Student: The target is RsbS, negative regulator of sigma-B, from Actinomycetes.

Target sequence: MVEVGGVLVATLGDELDDAEALAFQHDVAARVVRERVRGVLLDISALEVVDSFISKVIGDTASVVRVLGARVAVVGMRPAVAITLVELGLPLAGVTTALTLDHGMRALTRPGDGAGLPPVGDGAARGPGTP

Starting nanobody: QVQLQESGGGLVQAGGSLRLSCAASGTISNIERMGWYRQAPGKEREFVATIRVSGGKDYADSVKGRFTISRDNAKNTVYLQMNSLKPEDTAVYYCAVNLNYRSPSDDAWDYWGQGTQVTVSS

Predicted complex (target, then binder):
């Protein structure tokens, strides 16, 4: 995990065992508190296949970060993974998503981004996200 | 109804290798988790390895570094490559599957195979 400008970039590896996946969640939460980061980018670009367990780990990690008072966005999701999440009924509702790390970083560092606000017309197209 | 059939067991000398297979058949839309357990005579059934459809693998400490679990999702088949076999590995090996999500602490399984004998001679 790497911190850039008060934002923690955490990469979820592919094919994690159960202990590694739960350790990732714990490690992200610990870094948020220790480093007092204002945001977390959950980079899932390494994932080729997800299941209900990994999907829950992603969603729960995002929720823990929000409960700790930091912003969070999921970035780098592959199309096959997105399709699987929808099929599992786990589309990461309420979690901000972005196509690239750069878009995610901008979403986390932009003042005034929040759920229920009108779309910001800054010329960038972004997917729906609900912090 | 899901049916599981193990194969690939047999007799092997210590230090040798075997590869077990377990094919799942029946009405199957998804198998979230597949695993291997073993039972030696007079002992309780014990955990060997599990693999999730996402590819995450877990092993018992006694087999780490010697056994490798893998799965072919298209064939609904799980494999156990067993290397550096020891007489203590002698047991009936069972495969098991879950069709739905189970937490890491949940050791309940939806379906079990009939078992295949592995015998490791010294």
């Amino acid at each position: 995990m790497v911190e850039v400008g008060g934002v923690l970039v955490a990469t979820l590896g592919d094919e994690l065992d159960d202990a590694e996946a739960l350790a990732f969640q714990h490690d992200v939460a610990a870094r948020v508190v220790r480093e007092r980061v204002r945001g977390v980018l959950l980079d899932i670009s390494a994932l080729e296949v997800v299941d209900s367990f990994i999907s829950k780990v992603i969603g729960d990690t995002a929720s823990v970060v929000r409960v700790l008072g930091a912003r969070v966005a999921v970035v780098g999701m592959r199309p096959a993974v997105a399709i699987t999440l929808v099929e599992l009924g786990l589309p990461l509702a309420g979690v901000t998503t972005a196509l690239t790390l750069d878009h995610g970083m901008r979403a986390l560092t932009r003042p005034g981004d929040g759920a229920g606000l009108p779309p910001v017309g800054d010329g960038a197209a972004r997917g729906p996200g609900t912090p | 109804q899901v049916q599981l059939q193990e194969s690939g067991g047999g007799l092997v000398q210590a230090g040798g290798s075997l590869r077990l297979s377990c094919a799942a058949s029946g009405t199957i839309s998804n198998i979230e988790r597949m695993g291997w357990y073993r039972q030696a005579p007079g002992k309780e059934r014990e955990f060997v390895a599990t693999i999730r459809v996402s590819g995450g693998k877990d092993y018992a400490d006694s087999v780490k570094g010697r056994f490798t679990i893998s799965r072919d999702n298209a064939k609904n088949t799980v494999y156990l490559q067993m290397n550096s076999l020891k007489p203590e590995d002698t047991a009936v090996y069972y495969c098991a599957v879950n069709l739905n999500y189970r937490s890491p602490s949940d050791d309940a399984w939806d379906y079990w195979g009939q078992g295949t004998q592995v015998t490791v001679s010294s």

Tutor: All structures and outcomes here are computed predictions, and none is confirmed by experiment.

Student: Numbering sequentially along each chain, what does R52M in the nanobody's CDR2 do in the first round?

Tutor: Computed binding goes down sharply. The binder's R52 forms a salt bridge with target D18 and rests against D51 and F53. With methionine, no reliable binding arrangement emerges. It keeps a long side chain but drops the positive charge, which probably matters beside these acidic residues.

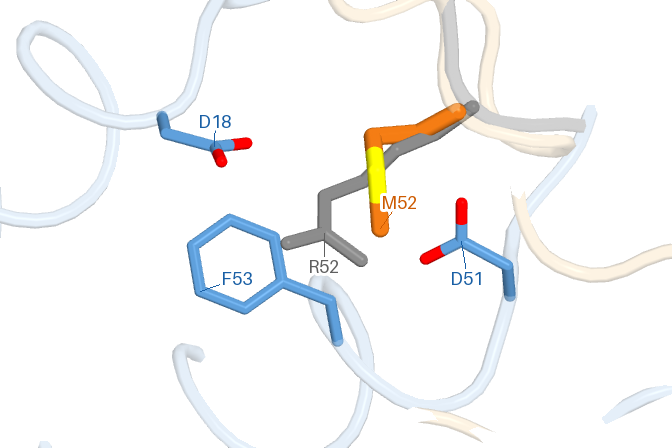
R52M is overlaid on the earlier pose, with the old side chain gray, the new one orange, and target D18, D51 and F53 blue. Each close-up shows one of several predicted models, with close polar atoms joined by dashes; some don't hold up in repeat predictions, and the text doesn't count them.

Student: What about V53N, G55A and P104F together?

Tutor: The combination underperforms badly in silico. Originally, binder V53 lies against target D51, G55 grazes target E15, and P104 in CDR3 meets target D18, L22 and F53. The variant cannot be placed with confidence, and the three mutations' effects cannot be separated.

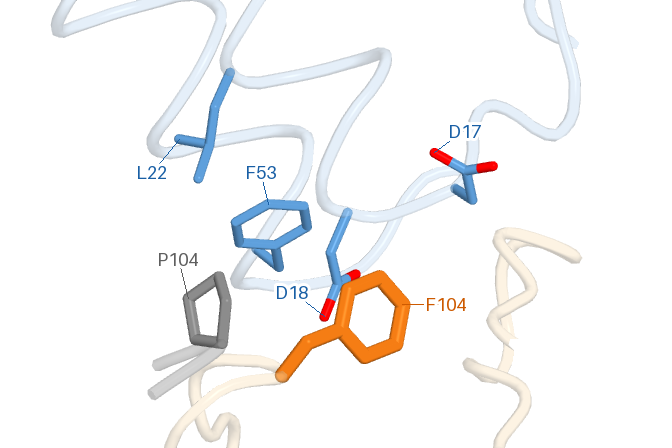
P104F is overlaid on the earlier pose beside target D17, D18, L22 and F53.

Student: And V53Y alone?

Tutor: The predicted effect is negative. The compact valine sits against target D51, whereas the tyrosine variant has no dependable pose. A large aromatic ring may be hard to accommodate there.

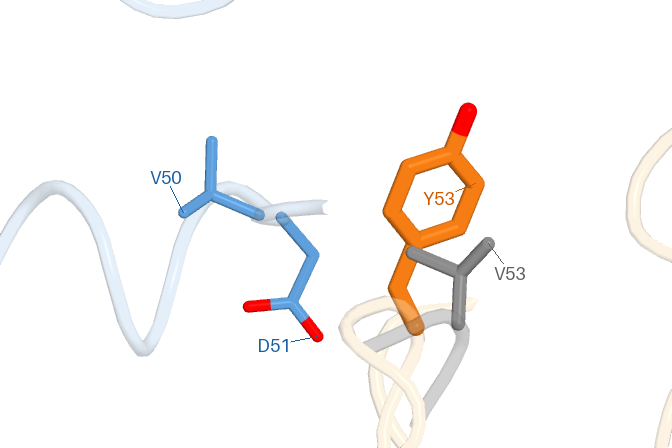
V53Y is shown with target V50 and D51.

Student: How does G55S fare?

Tutor: Computed binding falls steeply. This CDR2 glycine only brushes target E15, and the serine variant's placement is uncertain, so contacts explain little. The loop may need a backbone shape that glycine adopts most easily.

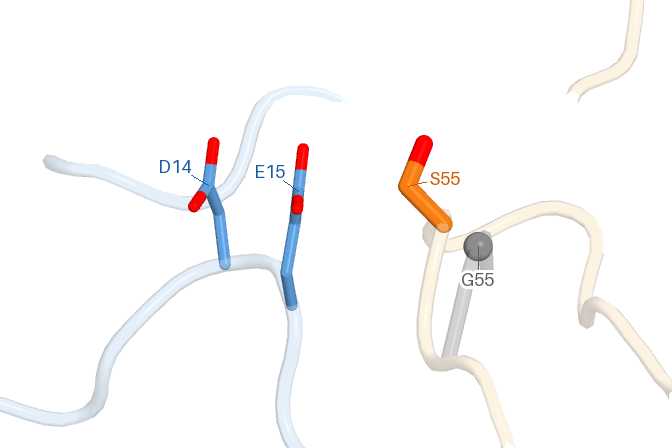
G55S appears beside target D14 and E15.

Student: Round five combines D58N, R102N and P104T. What happens?

Tutor: It outperforms the start in silico and becomes the working design. Binder D58, in CDR2, puts a negative charge near target D17 and D18. Neutral asparagine keeps the packing and the hydrogen bond to D18's backbone, and adds one to its side chain. In CDR3, position 102 has no stable contact before or after, while T104 just skims target F53, giving up proline's packing. Binder Y101 also leaves F53, and binder E32 no longer has its charge close to target D51. Relief of repulsion is a plausible cause, though no mutation is isolated.

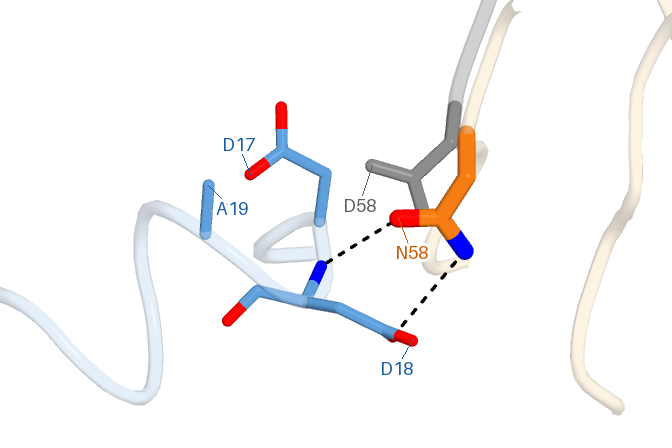
D58N is shown with target D17, D18 and A19.

Student: What does R52K do to this working design?

Tutor: The predicted effect is strongly negative. Arginine's bridge to target D18 and its contacts with D51 and F53 give way to an unresolved pose. Lysine is also positive, so charge alone seems insufficient; arginine's flat, hydrogen-bonding guanidinium group may be needed.

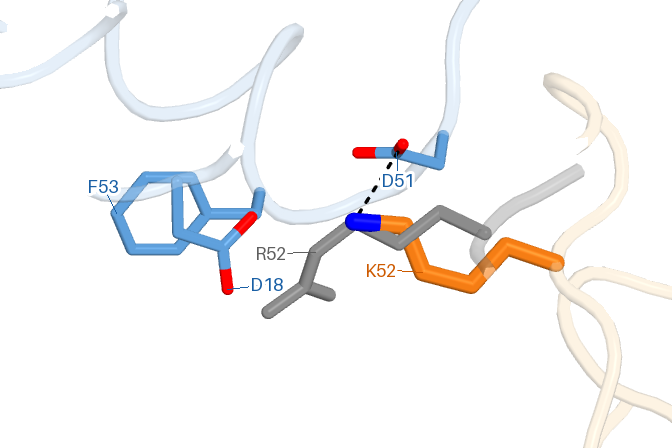
R52K appears with target D18, D51 and F53.

Student: And S54L, in CDR2?

Tutor: It underperforms by a wide margin in silico. Serine nestles against target V50 and D51, hydrogen bonding to D51 through both backbone and side chain. Leucine yields no trustworthy complex, perhaps because it removes the hydroxyl and adds bulk at a close contact.

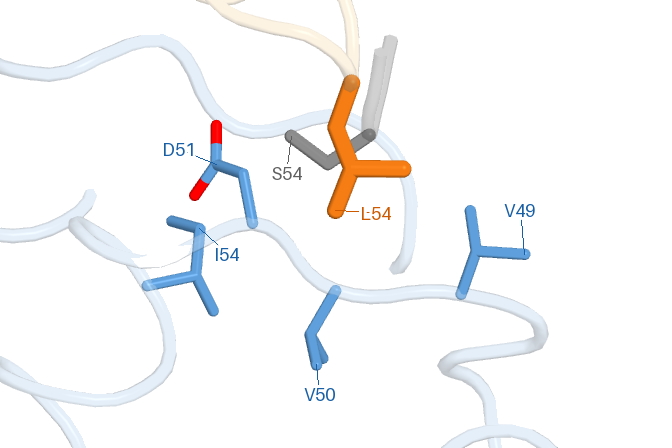
S54L is drawn with target V49, V50, D51 and I54.

Student: What comes of N30R, in CDR1?

Tutor: Computed binding goes up, and the mutation joins the working design. Asparagine has no lasting contact, but arginine hydrogen bonds to the backbone of target V50. Binder E32 also gains packing against target S52. The longer side chain probably brings a donor within reach of a backbone carbonyl.

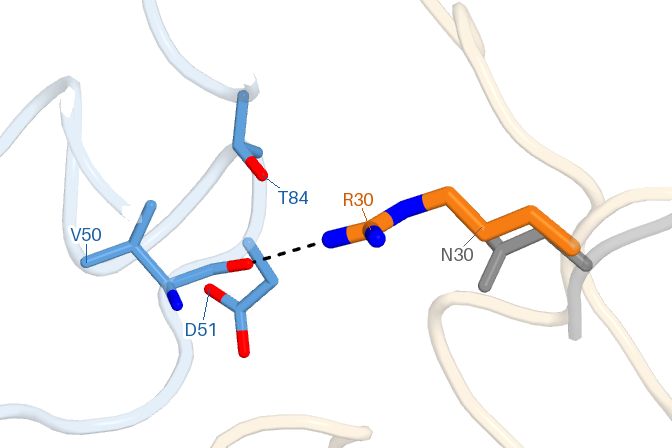
N30R is shown with target V50, D51 and T84.

Student: How about G56T, in CDR2?

Tutor: Computed binding drops a long way. Glycine lightly touches target E15, L16 and D17. Threonine presses against D17, but binder S54 loses its backbone hydrogen bond to target D51. A side chain here may shift the loop, so that a new contact costs a more useful one.

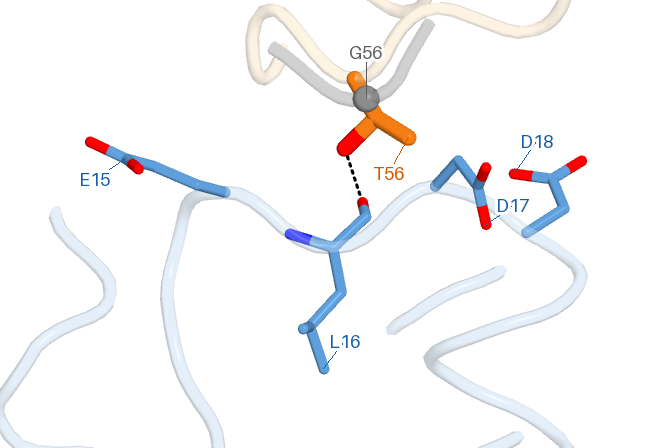
G56T appears beside target E15, L16, D17 and D18.

Student: Round ten tries R52K with R30 now present. What is the result?

Tutor: It underperforms the working design heavily in silico. Lysine forms salt bridges with target D18 and D51, where arginine bridges only D18, but it lacks arginine's packing against D51 and F53. Binder Y101 and T104 gain contact with target D18 and F53, respectively, while binder S54 loses its contact with target V50 and its hydrogen bonds to D51. Arginine's shape seems to help seat the surrounding loop.

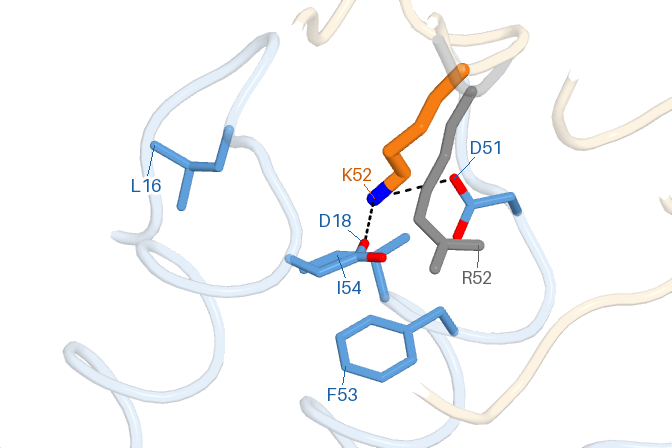
R52K is drawn with target L16, D18, D51, F53 and I54.

Student: What does G56I do?

Tutor: Its predicted effect is negative. Isoleucine lies against target D17, D18, F53 and I54, replacing glycine's faint contacts. That added packing does not explain the decline. A branched side chain might strain the loop or shield acidic groups from water.

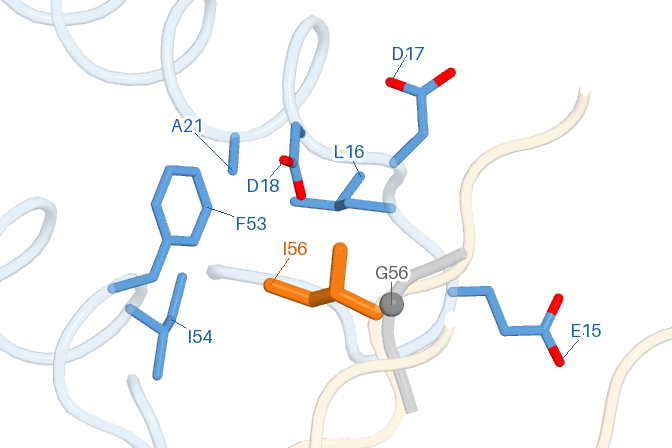
G56I is shown with target residues including D17, D18, F53 and I54.

Student: And E32D, N58D and Y101F together?

Tutor: Computed binding goes down. In CDR1, D32 preserves glutamate's contacts with target D51 and S52. In CDR3, F101 grazes target S52, where tyrosine has no persistent contact. Binder D58 gives up the hydrogen bond to target D18's side chain and returns negative charge beside D17 and D18, although binder R33 gains a salt bridge to D18. Renewed repulsion would agree with round five, but the other mutations could contribute.

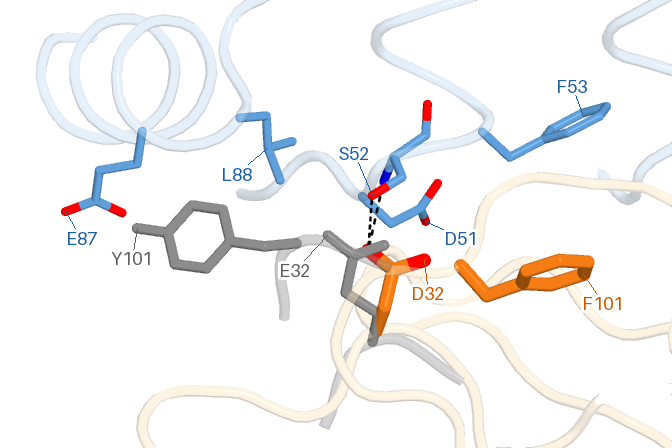
E32D and Y101F appear with target residues including D51, S52 and F53.

Student: What happens with G56Q?

Tutor: The predicted effect is large and negative. Glycine's light touch on target E15, L16 and D17 gives way to an uncertain pose. Threonine, isoleucine and glutamine differ in chemistry yet all lose ground, suggesting that this position favors glycine's size or flexibility.

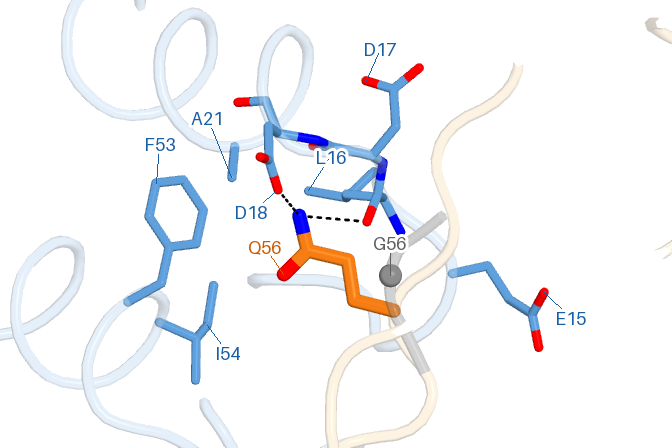
G56Q is drawn with target residues including E15, L16, D17 and D18.

Student: How does E32Y fare?

Tutor: It greatly underperforms in silico. Glutamate contacts target D51 and S52 and hydrogen bonds to the backbone and side chain of S52. The tyrosine variant finds no convincing placement. Since aspartate retains those bonds, a carboxylate probably suits this spot better than a bulky ring.

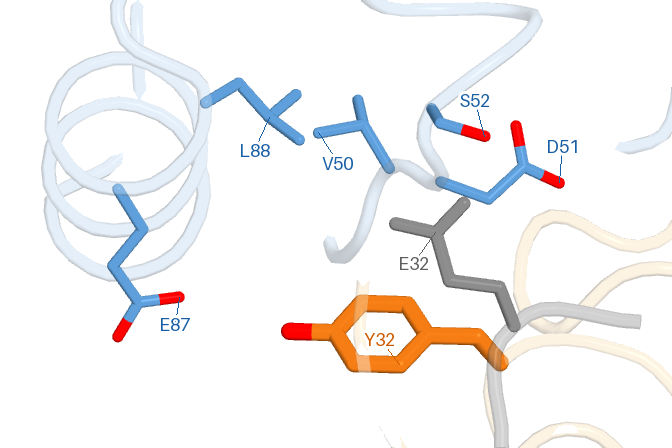
E32Y is shown with target residues including V50, D51 and S52.

Student: What about T104P, in CDR3?

Tutor: The predicted effect is positive, so proline returns to the working design. Threonine by now has no consistent contact, whereas proline rests against target L22 and F53. Its nonpolar ring likely suits these hydrophobic helix residues and may stiffen the loop. This suggests that round five's gain comes despite P104T.

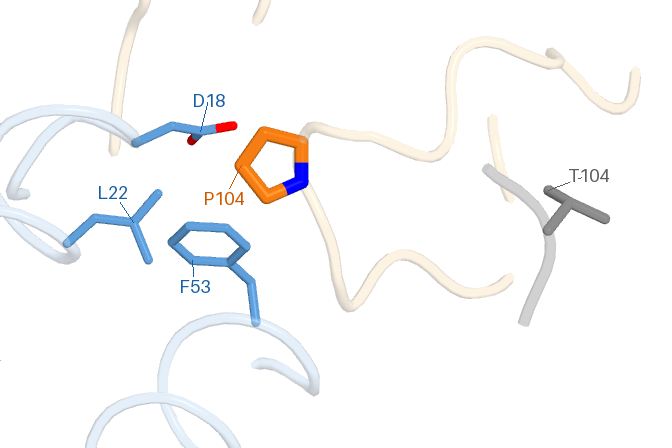
T104P appears with target D18, L22 and F53, with the old binder overlaid on the new pose.

Student: And S54E?

Tutor: Computed binding declines. Serine at this stage touches target V49, V50 and D51 and hydrogen bonds to D51. Glutamate instead meets target D14 and E15, bonding to E15's backbone. Binder P104 gains contact with target D18, while binder N102 loses target S52. As with leucine, a longer side chain seems unable to reproduce serine's fit, and this one also brings negative charge to an acidic surface.

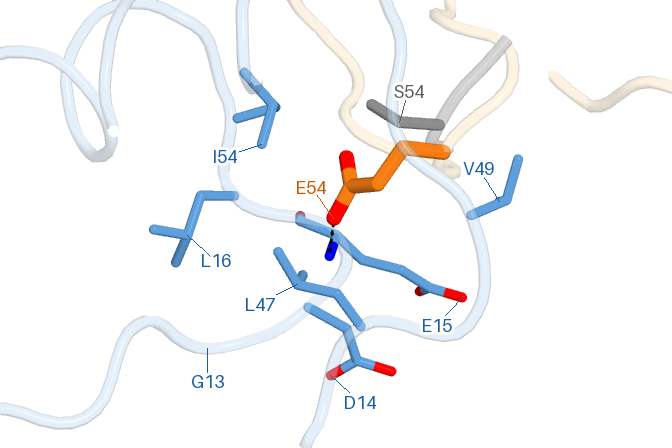
S54E is drawn with target residues including D14, E15 and V49.

Student: What do R52E, S54A and P104N do together?

Tutor: Computed binding goes down drastically. In the working design, R52 bridges target D18 and D51, S54 hydrogen bonds to D51, and P104 covers target L22 and F53. The variant has no credible pose. Charge reversal, a missing hydroxyl and the lost nonpolar ring could each contribute.

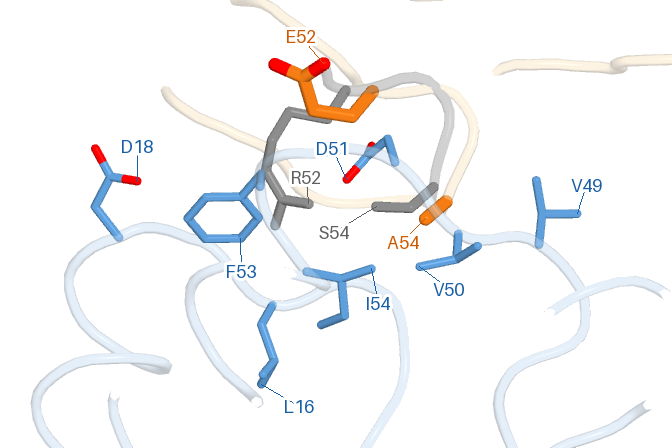
R52E and S54A are shown with target residues including D18, V50, D51 and F53.

Student: Which design is best overall?

Tutor: The working design from round fifteen, carrying N30R, D58N and R102N. It far outperforms the start in silico, and its interface is predicted with confidence.

Final sequence: QVQLQESGGGLVQAGGSLRLSCAASGTISRIERMGWYRQAPGKEREFVATIRVSGGKNYADSVKGRFTISRDNAKNTVYLQMNSLKPEDTAVYYCAVNLNYNSPSDDAWDYWGQGTQVTVSS

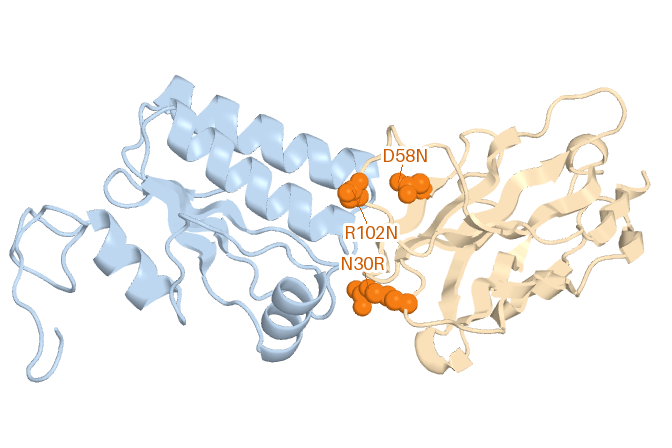
The final complex shows the target in pale blue and the binder in pale orange, with the N30R, D58N and R102N side chains as orange spheres.

Student: What does this target want from a binder?

Tutor: The predictions favor a CDR2 that fits closely around target D18 and D51. Arginine at binder position 52 bridges both, bonds to target L16's backbone and lies against F53 and I54. A small serine at 54 hydrogen bonds to D51, with a compact valine at 53 beside it, and neutral asparagine at 58 bonds to D18. Glycine is preferred at 55 and 56.

In CDR1, they favor a long donor, R30, reaching target V50's backbone, and an acceptor, E32, for target S52. In CDR3, nonpolar P104 covers target L22 and F53. Binder Y101 ends up hydrogen bonding to target D18 and the backbone of F53, and binder N102 touches target S52 and K56, though neither position is tested alone.

The predictions argue against replacing binder R52, even with lysine, adding side chains at 55 or 56, or enlarging 32, 53 or 54. Negative charge at 58 also looks unfavorable, although that evidence comes only from combined mutations.